# Shaping a minibinder for a Sphingomonas DUF4142 protein

How does a small helical protein cover a surface that is only partly greasy? The site on the DUF4142 domain-containing protein from Sphingomonas mixes isoleucines and a methionine with threonines, amides, charged groups and exposed loop backbone. Burying nonpolar atoms is favorable, but taking water away from polar ones has a cost.

Target sequence: MERMHALGAALAMVSASAGATLPTPPQAAATTQANAYIFHAGAGDVFEITSSMILLQKSQNPAVRSYATMLIDHHTQTTNLTLATAKSAGVMPPPPELSPQQKAQIGQLHAAPPAGIDRLYLAQQVPSHQQALAINGGYAQSGDVPALRQTAGSAVPIVTSHLQQAQQLLGTVR

Starting binder, 66 residues: MTLKEKLRKKYDEYAKEGGSKLISLFVKIYDDFVKENDDKVTAEELQEFVEVMLEKYQEKKEKEKQ

Co-folded model of the target and the binder:
């Protein structure tokens, strides 16, 4: 049984495989598949660092500025750890990119006057950290790469602390 | 020159002054960039800032191991 007509099918399968180069991993896979975890946890880190840079440009509130500085420092460290762990495990996902929703939130911060920036920023940080907690906690429990489960697990207490602090600060700002 | 090439060059210039932490240098570079662009910075440009900052962080960690 020669596969000469299967050569045509193989071309169709190769075309289908090439056409299956998806733009972004599904967010629903972020708690089980390493490439989705790295992409979506990474996108969250990029958002939290970029939003914090805008906060530091506009805010006069020392407590919120200190929180933003801490977020930049901590998320830089956790992102570098995750990427180093992925490289060692042979996982090569697409580079994380801000989602359309995250870009819109950055735009809101950029457009906002300094007078309202602290409340807007913290209101964005709460759901962002709730999502980060769900992704890291879920991947730590159900992820497919043991070393990345450990990395995700180490992020959980950090993200938990960030979320609690954002919630407290949000209660204090106008 | 690309934005990333400009950011790398600016970081290297400021790092020559010594004594400053990496995050502080990037916050300063960002502050200057915002002022130079009439307070208008896109989400894509902010993402490029983060990418260069992570690159310099990794380079610094590697030098500390030598």
């Amino acid at each position: 049984m020669e596969r000469m007509h299967a050569l045509g099918a193989a071309l169709a399968m190769v075309s289908a495989s090439a056409g299956a180069t998806l733009p972004t991993p599904p967010q629903a896979a972020a708690t089980t598949q390493a490439n989705a975890y790295i992409f979506h946890a990474g996108a969250g880190d990029v958002f939290e660092i970029t939003s914090s840079m805008i906060l530091l440009q506009k805010s006069q509130n020392p407590a919120v500025r200190s929180y933003a500085t801490m977020l930049i420092d901590h998320h830089t460290q956790t992102t570098n750890l995750t990427l180093a762990t992925a490289k060692s495990a042979g996982v090569m996902p697409p580079p994380p990119e801000l989602s359309p929703q995250q870009k819109a939130q950055i735009g809101q911060l950029h457009a906002a006057p300094p007078a309202g920036i602290d409340r807007l920023y913290l209101a964005q940080q709460v759901p962002s950290h709730q999502q980060a907690l769900a992704i890291n906690g879920g991947y730590a429990q159900s992820g497919d790469v043991p070393a990345l489960r450990q990395t995700a697990g180490s992020a959980v207490p950090i993200v938990t602390s960030h979320l609690q602090q954002a919630q407290q600060l949000l209660g204090t700002v106008r | 020159m690309t934005l990333k090439e400009k950011l790398r060059k600016k970081y290297d210039e400021y790092a020559k002054e010594g004594g400053s932490k990496l995050i502080s240098l990037f916050v300063k570079i960002y502050d200057d960039f915002v002022k130079e662009n009439d307070d208008k910075v896109t989400a894509e440009e902010l993402q490029e800032f983060v990418e260069v900052m992570l690159e310099k962080y990794q380079e610094k960690k590697e030098k500390e191991k030598q």

All structures and outcomes here come from a model's predictions, and none was measured. Each round mutates the working design, meaning the best binder so far. Mutated positions always belong to the binder.

## Round 1: isoleucine 23 to tryptophan, tyrosine 30 to threonine

Problem: In the binder's second helix, Ile23 touches target Ile72, while Tyr30 covers target Met53, Ile54 and Gln57. What happens when one grows and the other shrinks?

Solution: Computed binding goes down sharply, and the variant has no reliable placement. Crowding at 23 or lost aromatic coverage at 30 could be responsible.

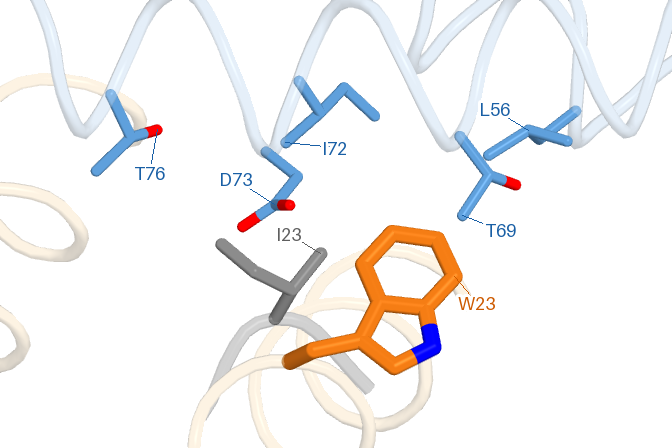
Isoleucine 23 to tryptophan near target Ile72 and Asp73, with the old side chain gray, the new one orange and target residues blue. These views use one predicted model apiece and draw its polar contacts as dashes; the discussion ignores those that don't recur across predictions.

## Round 2: alanine 43 to valine, valine 50 to isoleucine

Problem: In the binder's third helix, Ala43 meets target Lys103 and Val50 meets target Ile49. What does extra carbon do here?

Solution: The variant scores below the working design. Its docking is uncertain, so a poor fit of the added bulk is only a guess.

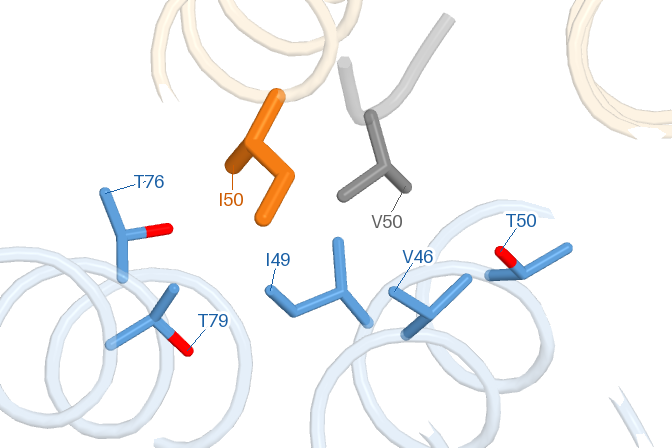
Valine 50 to isoleucine beside target Val46, Ile49 and Thr50.

## Round 3: alanine 43 to leucine, glutamine 47 to valine

Problem: Ala43 rests on target Lys103, and one turn along, Gln47 hydrogen-bonds to the backbone of target Pro96 and Leu98. How does a greasier pair fare?

Solution: It is predicted to impair binding. No dependable complex emerges, but valine's side chain cannot form hydrogen bonds, which may contribute.

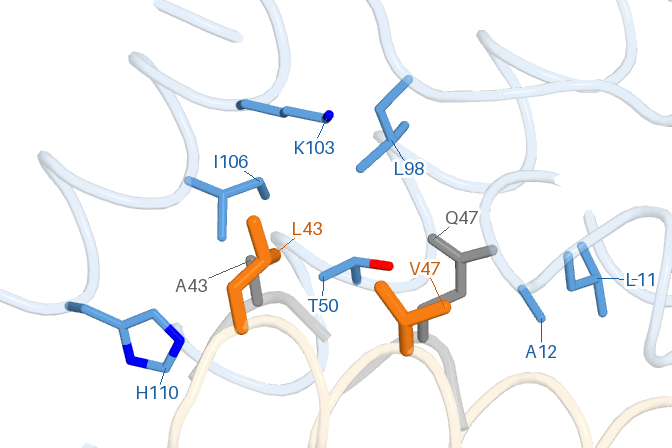
Glutamine 47 to valine and alanine 43 to leucine, with target Leu98, Lys103 and Ile106.

## Round 4: tyrosine 30 to arginine, leucine 54 to glutamine

Problem: Tyr30 lies across target Met53, Ile54 and Gln57, and Leu54, in the third helix, touches target Thr76 and Thr79. Can more polar side chains serve?

Solution: The variant underperforms badly in silico and cannot be placed with confidence. Both mutations probably give up nonpolar packing.

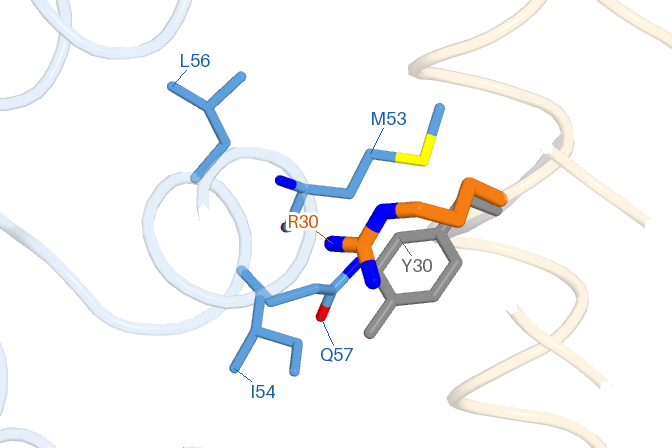
Tyrosine 30 to arginine near target Met53, Ile54 and Gln57.

## Round 5: leucine 22 to threonine, glutamine 58 to histidine

Problem: Leu22, in the second helix, has no lasting target contact, and Gln58, in the third, only grazes target Asn80. Do such peripheral positions matter?

Solution: Computed binding goes up greatly, and both mutations enter the working design. His58 hydrogen-bonds to target Asn80, while Thr22 still has no steady partner. Binder Ile23 gains target Thr76, and binder Tyr30 loses target Ile54. Either the new bond or an indirect effect of Thr22 on how the helix sits could explain the gain.

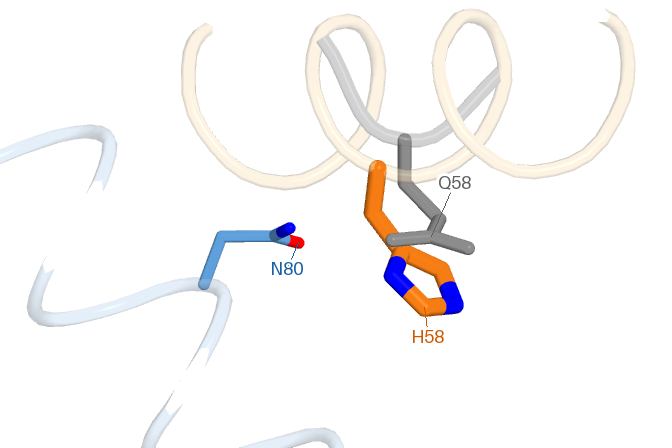
Glutamine 58 to histidine beside target Asn80.

## Round 6: isoleucine 23 to tyrosine, glutamate 44 to glutamine

Problem: Ile23 now touches target Ile72, Asp73 and Thr76, and Glu44, in the third helix, forms a salt bridge with target Lys103. What follows from adding a ring and removing a charge?

Solution: The result is far inferior by the score. Tyr23 trades target Thr76 for Thr69, and Gln44 loses steady contact. The ring may be too bulky, and the missing charge may add to the cost.

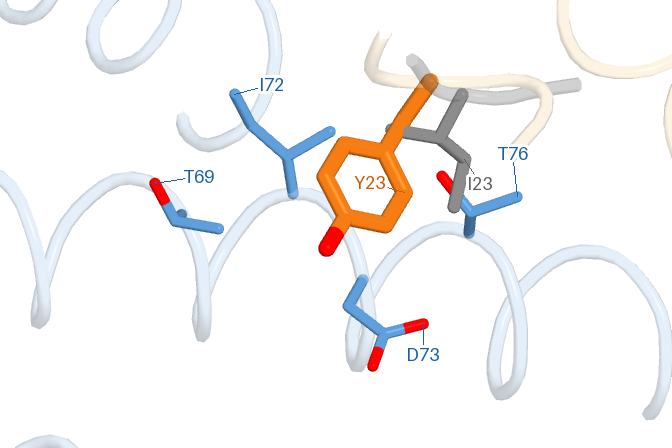
Isoleucine 23 to tyrosine among target Thr69, Ile72, Asp73 and Thr76.

## Round 7: threonine 22 to leucine, valine 34 to methionine

Problem: Thr22 has no regular target partner, while Val34, further along the second helix, touches target Gln57. How do larger hydrophobic residues perform?

Solution: They score far below the working design. Leu22 makes no steady contact and Met34 keeps target Gln57, but hydrogen bonds vanish from binder Asp31 to target Gln57 and from the binder's Val41 backbone to target His110. New packing elsewhere apparently fails to compensate.

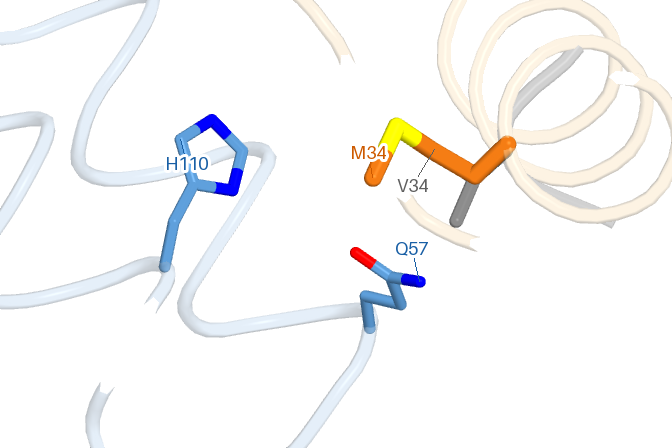
Valine 34 to methionine with target Gln57 and His110.

## Round 8: alanine 43 to aspartate, glutamine 47 to aspartate

Problem: Ala43 sits against target Lys103 and Ile106, and Gln47 touches target Val46 while bonding to the target loop. Do acids suit this region near a lysine?

Solution: They are predicted to impair binding severely. The binder shifts, Asp43 only brushes target Lys103, Asp47 has no stable contact, and binder Glu44 loses its salt bridge. Aspartate is shorter than glutamine and lacks its hydrogen-bond donor, a likely mismatch for the loop.

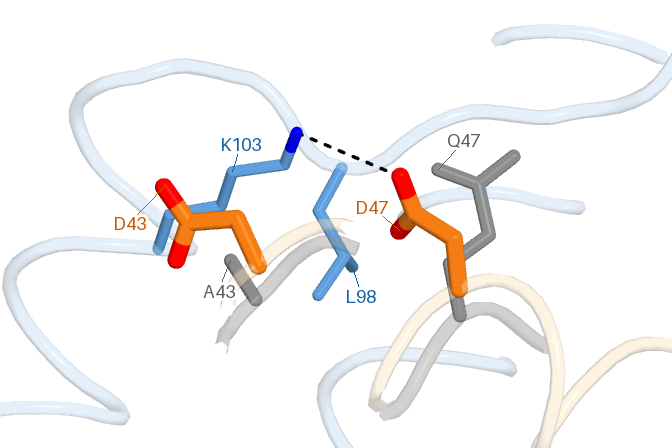
Glutamine 47 and alanine 43, each to aspartate, near target Leu98 and Lys103.

## Round 9: valine 27 to serine, leucine 46 to isoleucine

Problem: Val27, in the second helix, lightly contacts target Leu56 and Ile72, and Leu46, in the third, rests on target Thr50 and Ile54. What do a hydroxyl and a moved branch change?

Solution: Computed binding is essentially unchanged, and the working design stays. Ser27 has no steady contact, while Ile46 keeps both partners. Contacts gained and lost elsewhere may cancel.

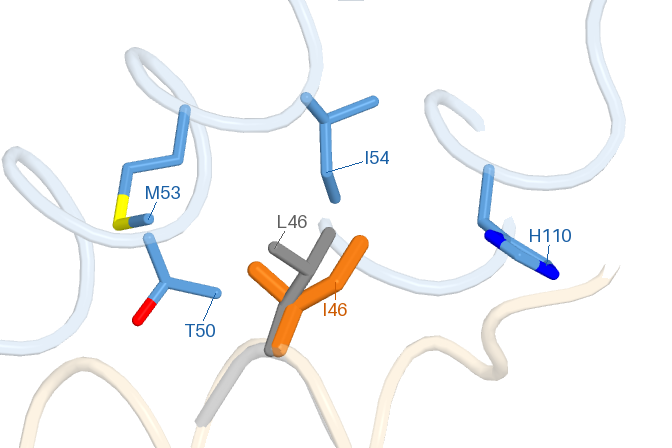
Leucine 46 to isoleucine beside target Thr50 and Ile54.

## Round 10: glutamate 44 to aspartate, histidine 58 to glutamine

Problem: Glu44 pairs with target Lys103, and His58 bonds to target Asn80. What if the acid shortens and the original glutamine returns?

Solution: The variant scores about level and is not adopted. Asp44 keeps the salt bridge, but Gln58 hardly reaches target Asn80. The histidine's bond thus looks dispensable. Together with round 7, this points toward Thr22 as the source of round 5's gain, though no variant isolates it.

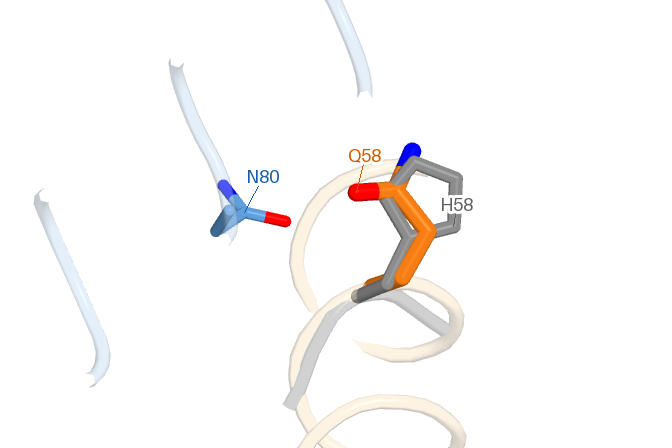
Histidine 58 to glutamine beside target Asn80.

## Round 11: methionine 53 to glutamine, tyrosine 57 to threonine

Problem: From the third helix, binder Met53 contacts target Ile49, Met53, Ile72 and Thr76, and binder Tyr57 covers target Thr76, Gln77 and Asn80. Can an amide and a small alcohol replace them?

Solution: Computed binding drops steeply, leaving no trustworthy arrangement. The pair probably removes much of the central packing surface.

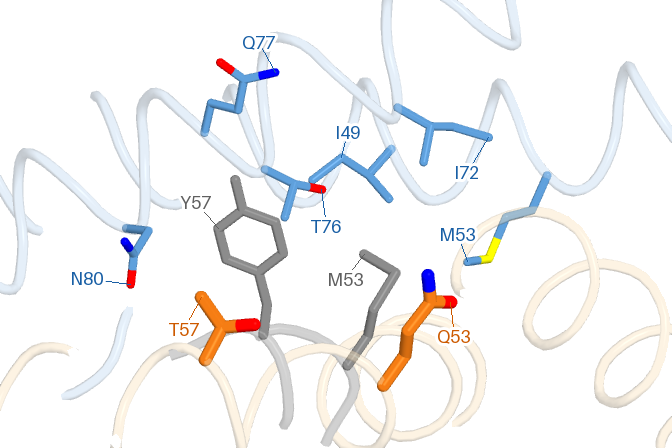
Methionine 53 to glutamine and tyrosine 57 to threonine, facing target Ile49, Met53, Thr76 and Asn80.

## Round 12: valine 27 to glutamate, histidine 58 to glutamate

Problem: Val27 skims target Leu56 and Ile72, and His58 bonds to target Asn80. How are two negative charges received?

Solution: The variant greatly underperforms in silico. Its contacts are unresolved, but a charge at 27, beside nonpolar target residues, is a plausible penalty.

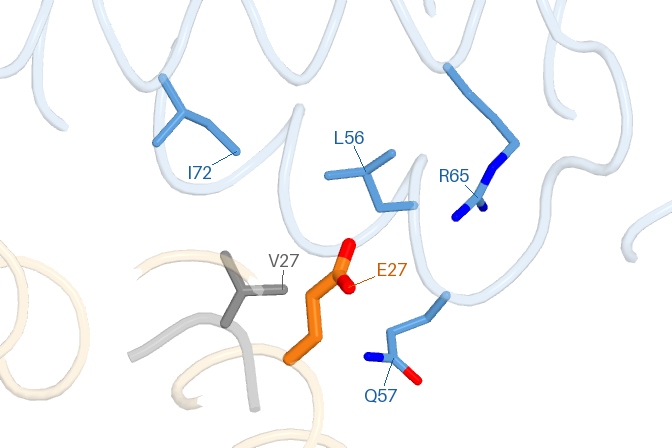
Valine 27 to glutamate near target Leu56, Arg65 and Ile72.

## Round 13: aspartate 31 to phenylalanine, glutamine 47 to valine

Problem: Asp31, in the second helix, hydrogen-bonds to target Gln57, as Gln47 does to the backbone of target Pro96 and Leu98. Can hydrophobic contact substitute?

Solution: This pair scores far below the working design, with no credible docking. Both mutations remove hydrogen-bonding groups, possibly leaving polar target atoms without partners.

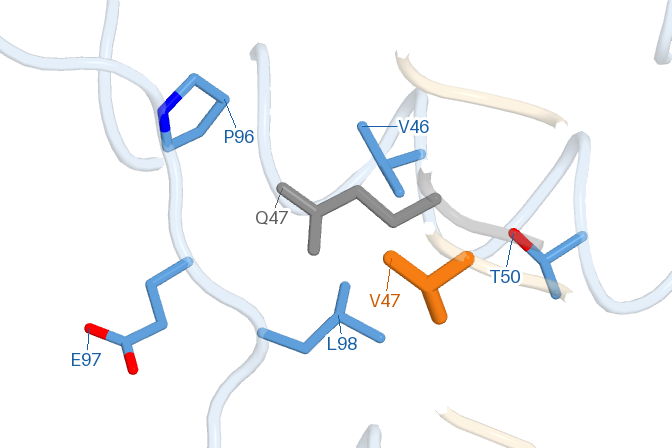
Glutamine 47 to valine by target Pro96, Glu97 and Leu98.

## Round 14: isoleucine 23 to glutamate, valine 50 to isoleucine

Problem: Ile23 lies against target Ile72, Asp73 and Thr76, and Val50 against target Val46 and Ile49. What do an acid and an extra methyl group bring?

Solution: They are predicted to impair binding strongly. Glu23 sits close to target Asp73, suggesting repulsion. Ile50 adds contacts with target Thr50 and Met53, so extra contacts alone do not ensure a better design.

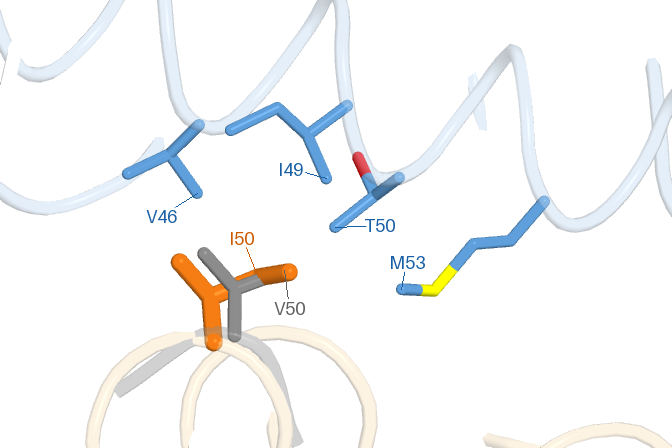
Valine 50 to isoleucine among target Val46, Ile49, Thr50 and Met53.

## Round 15: alanine 43 to methionine, leucine 54 to histidine

Problem: Ala43 adjoins target Lys103 and Ile106, and Leu54 adjoins target Thr76 and Thr79. How do a long chain and a polar ring fit?

Solution: By the score, the variant is much inferior, and its position on the target is unclear. Methionine may need too much room, or histidine may pack less well than leucine.

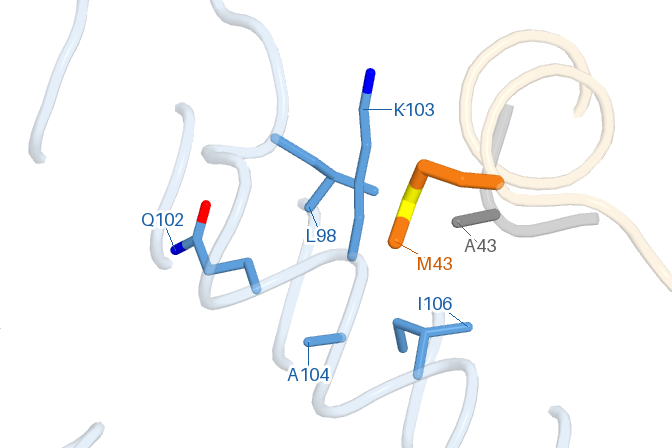
Alanine 43 to methionine near target Leu98, Lys103 and Ile106.

## Round 16: tyrosine 30 to phenylalanine, lysine 61 to leucine

Problem: Tyr30 contacts target Met53 and Gln57, while Lys61, late in the third helix, just reaches target Asn80. What does shedding a hydroxyl and a charge do?

Solution: Computed binding goes far down. No reliable complex is available to explain why, though either polar group may suit these partly polar surroundings.

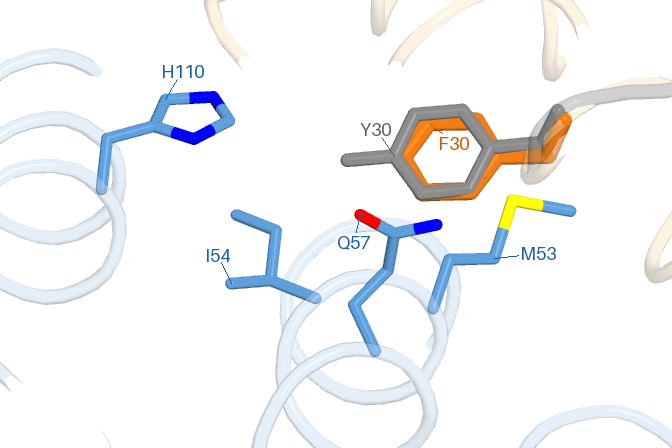
Tyrosine 30 to phenylalanine with target Met53, Ile54 and Gln57.

## Round 17: glutamine 47 to phenylalanine, valine 50 to glycine

Problem: Gln47 touches target Val46 and bonds to the target loop, and Val50 meets target Val46 and Ile49. Can bulk move from one helical turn to its neighbor?

Solution: The variant underperforms by a wide margin in silico, without a well-defined placement. Glycine removes packing and tends to weaken helices, and phenylalanine lacks the amide, so either could be at fault.

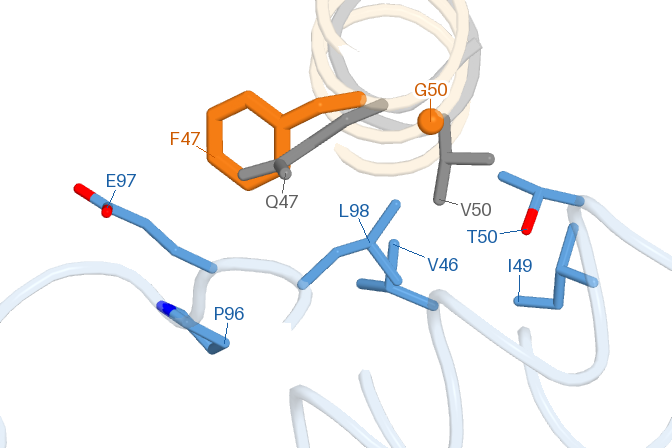
Glutamine 47 to phenylalanine and valine 50 to glycine, near target Val46, Ile49 and Leu98.

## Round 18: isoleucine 23 to valine, valine 50 to threonine

Problem: Ile23 contacts target Ile72, Asp73 and Thr76, and Val50 contacts target Val46 and Ile49. What comes of trimming one methyl group and exchanging another for a hydroxyl?

Solution: The pair is predicted to improve binding greatly, and both mutations join the working design. Val23 touches target Thr69, Ile72 and Asp73. Binder Thr50 keeps valine's partners and hydrogen-bonds to target Thr50. The binder shifts, bringing its Phe26 onto target Met53, Ile72 and Thr76, while its Asp31 and Val34 leave target Gln57 and its Val41 loses the bond to target His110. The new bond and aromatic packing probably outweigh these losses, but neither mutation can take sole credit.

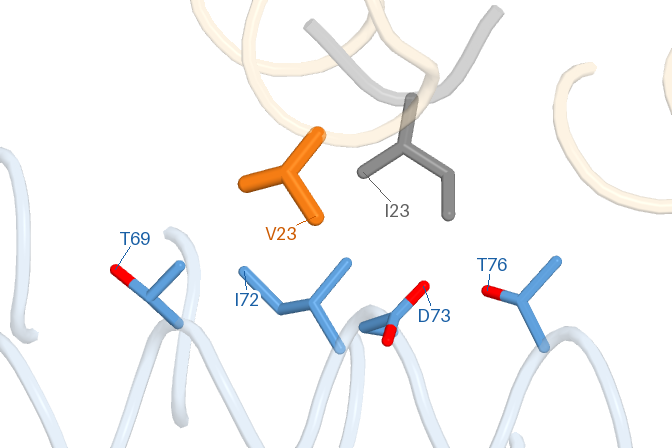
Isoleucine 23 to valine among target Thr69, Ile72, Asp73 and Thr76.

## Round 19: valine 27 to glutamine, alanine 43 to valine

Problem: Val27 now touches target Met53, and Ala43 still meets target Lys103 and Ile106. What does enlarging both do?

Solution: The two designs score about the same, so the working design is retained. Gln27 reaches target Leu56, and Val43 keeps alanine's partners. Both positions seem to allow modest change.

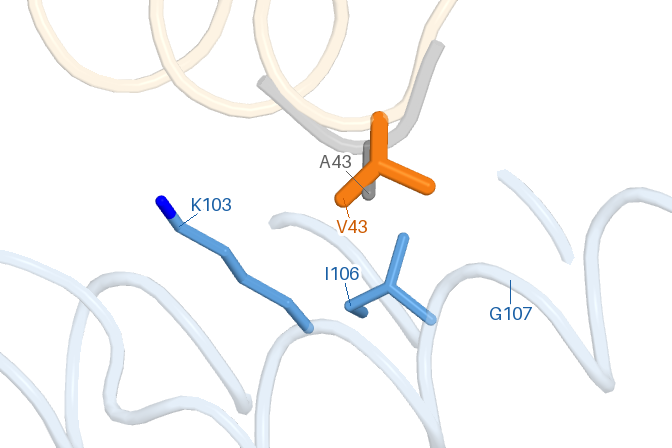
Alanine 43 to valine beside target Lys103, Ile106 and Gly107.

## The final design

The best design comes from round 18 and scores far above the start. It carries leucine 22 to threonine, isoleucine 23 to valine, valine 50 to threonine and glutamine 58 to histidine.

Final sequence: MTLKEKLRKKYDEYAKEGGSKTVSLFVKIYDDFVKENDDKVTAEELQEFTEVMLEKYHEKKEKEKQ

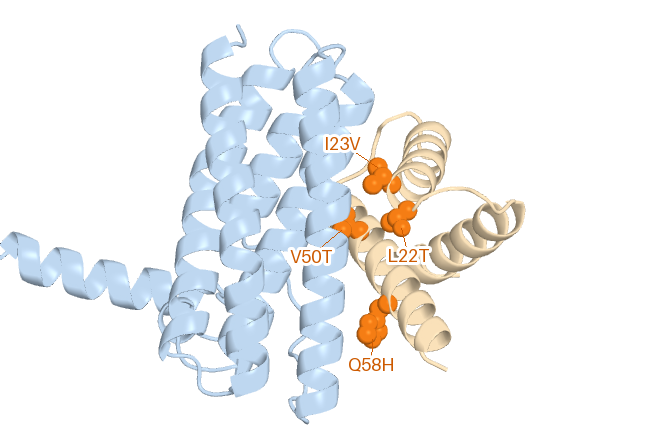
The final complex, with the target pale blue, the binder pale orange and side chains that differ from the start as orange spheres.

## What this target wants

Because mutations come in pairs, preferences at single positions remain inferences. The predictions favor a nonpolar and aromatic center: binder Phe26, Tyr30 and Phe49 around target Met53, and binder Leu54 and Tyr57 over target Thr76. They favor compact, branched residues nearby, with valine at 23 against target Ile72 and threonine at 50, which both packs and hydrogen-bonds. Threonine also appears preferable at 22, despite lacking a steady contact.

At the target loop, the predictions favor binder Gln47, which bonds to the backbone in earlier designs and finally lies against target Glu97 and Leu98. Binder Asp39, Val41 and Leu46 meet target His110, and position 43 suits alanine or valine. There is some freedom for serine or glutamine at 27, either acid at 44, and histidine or glutamine at 58.

The predictions disfavor designs with large rings at 23, acids at 23 or 27, long or acidic residues at 43, or isoleucine or glycine at 50. They also favor leaving binder Tyr30, Gln47, Met53, Leu54 and Tyr57 in place, since every variant that replaces one of them scores lower.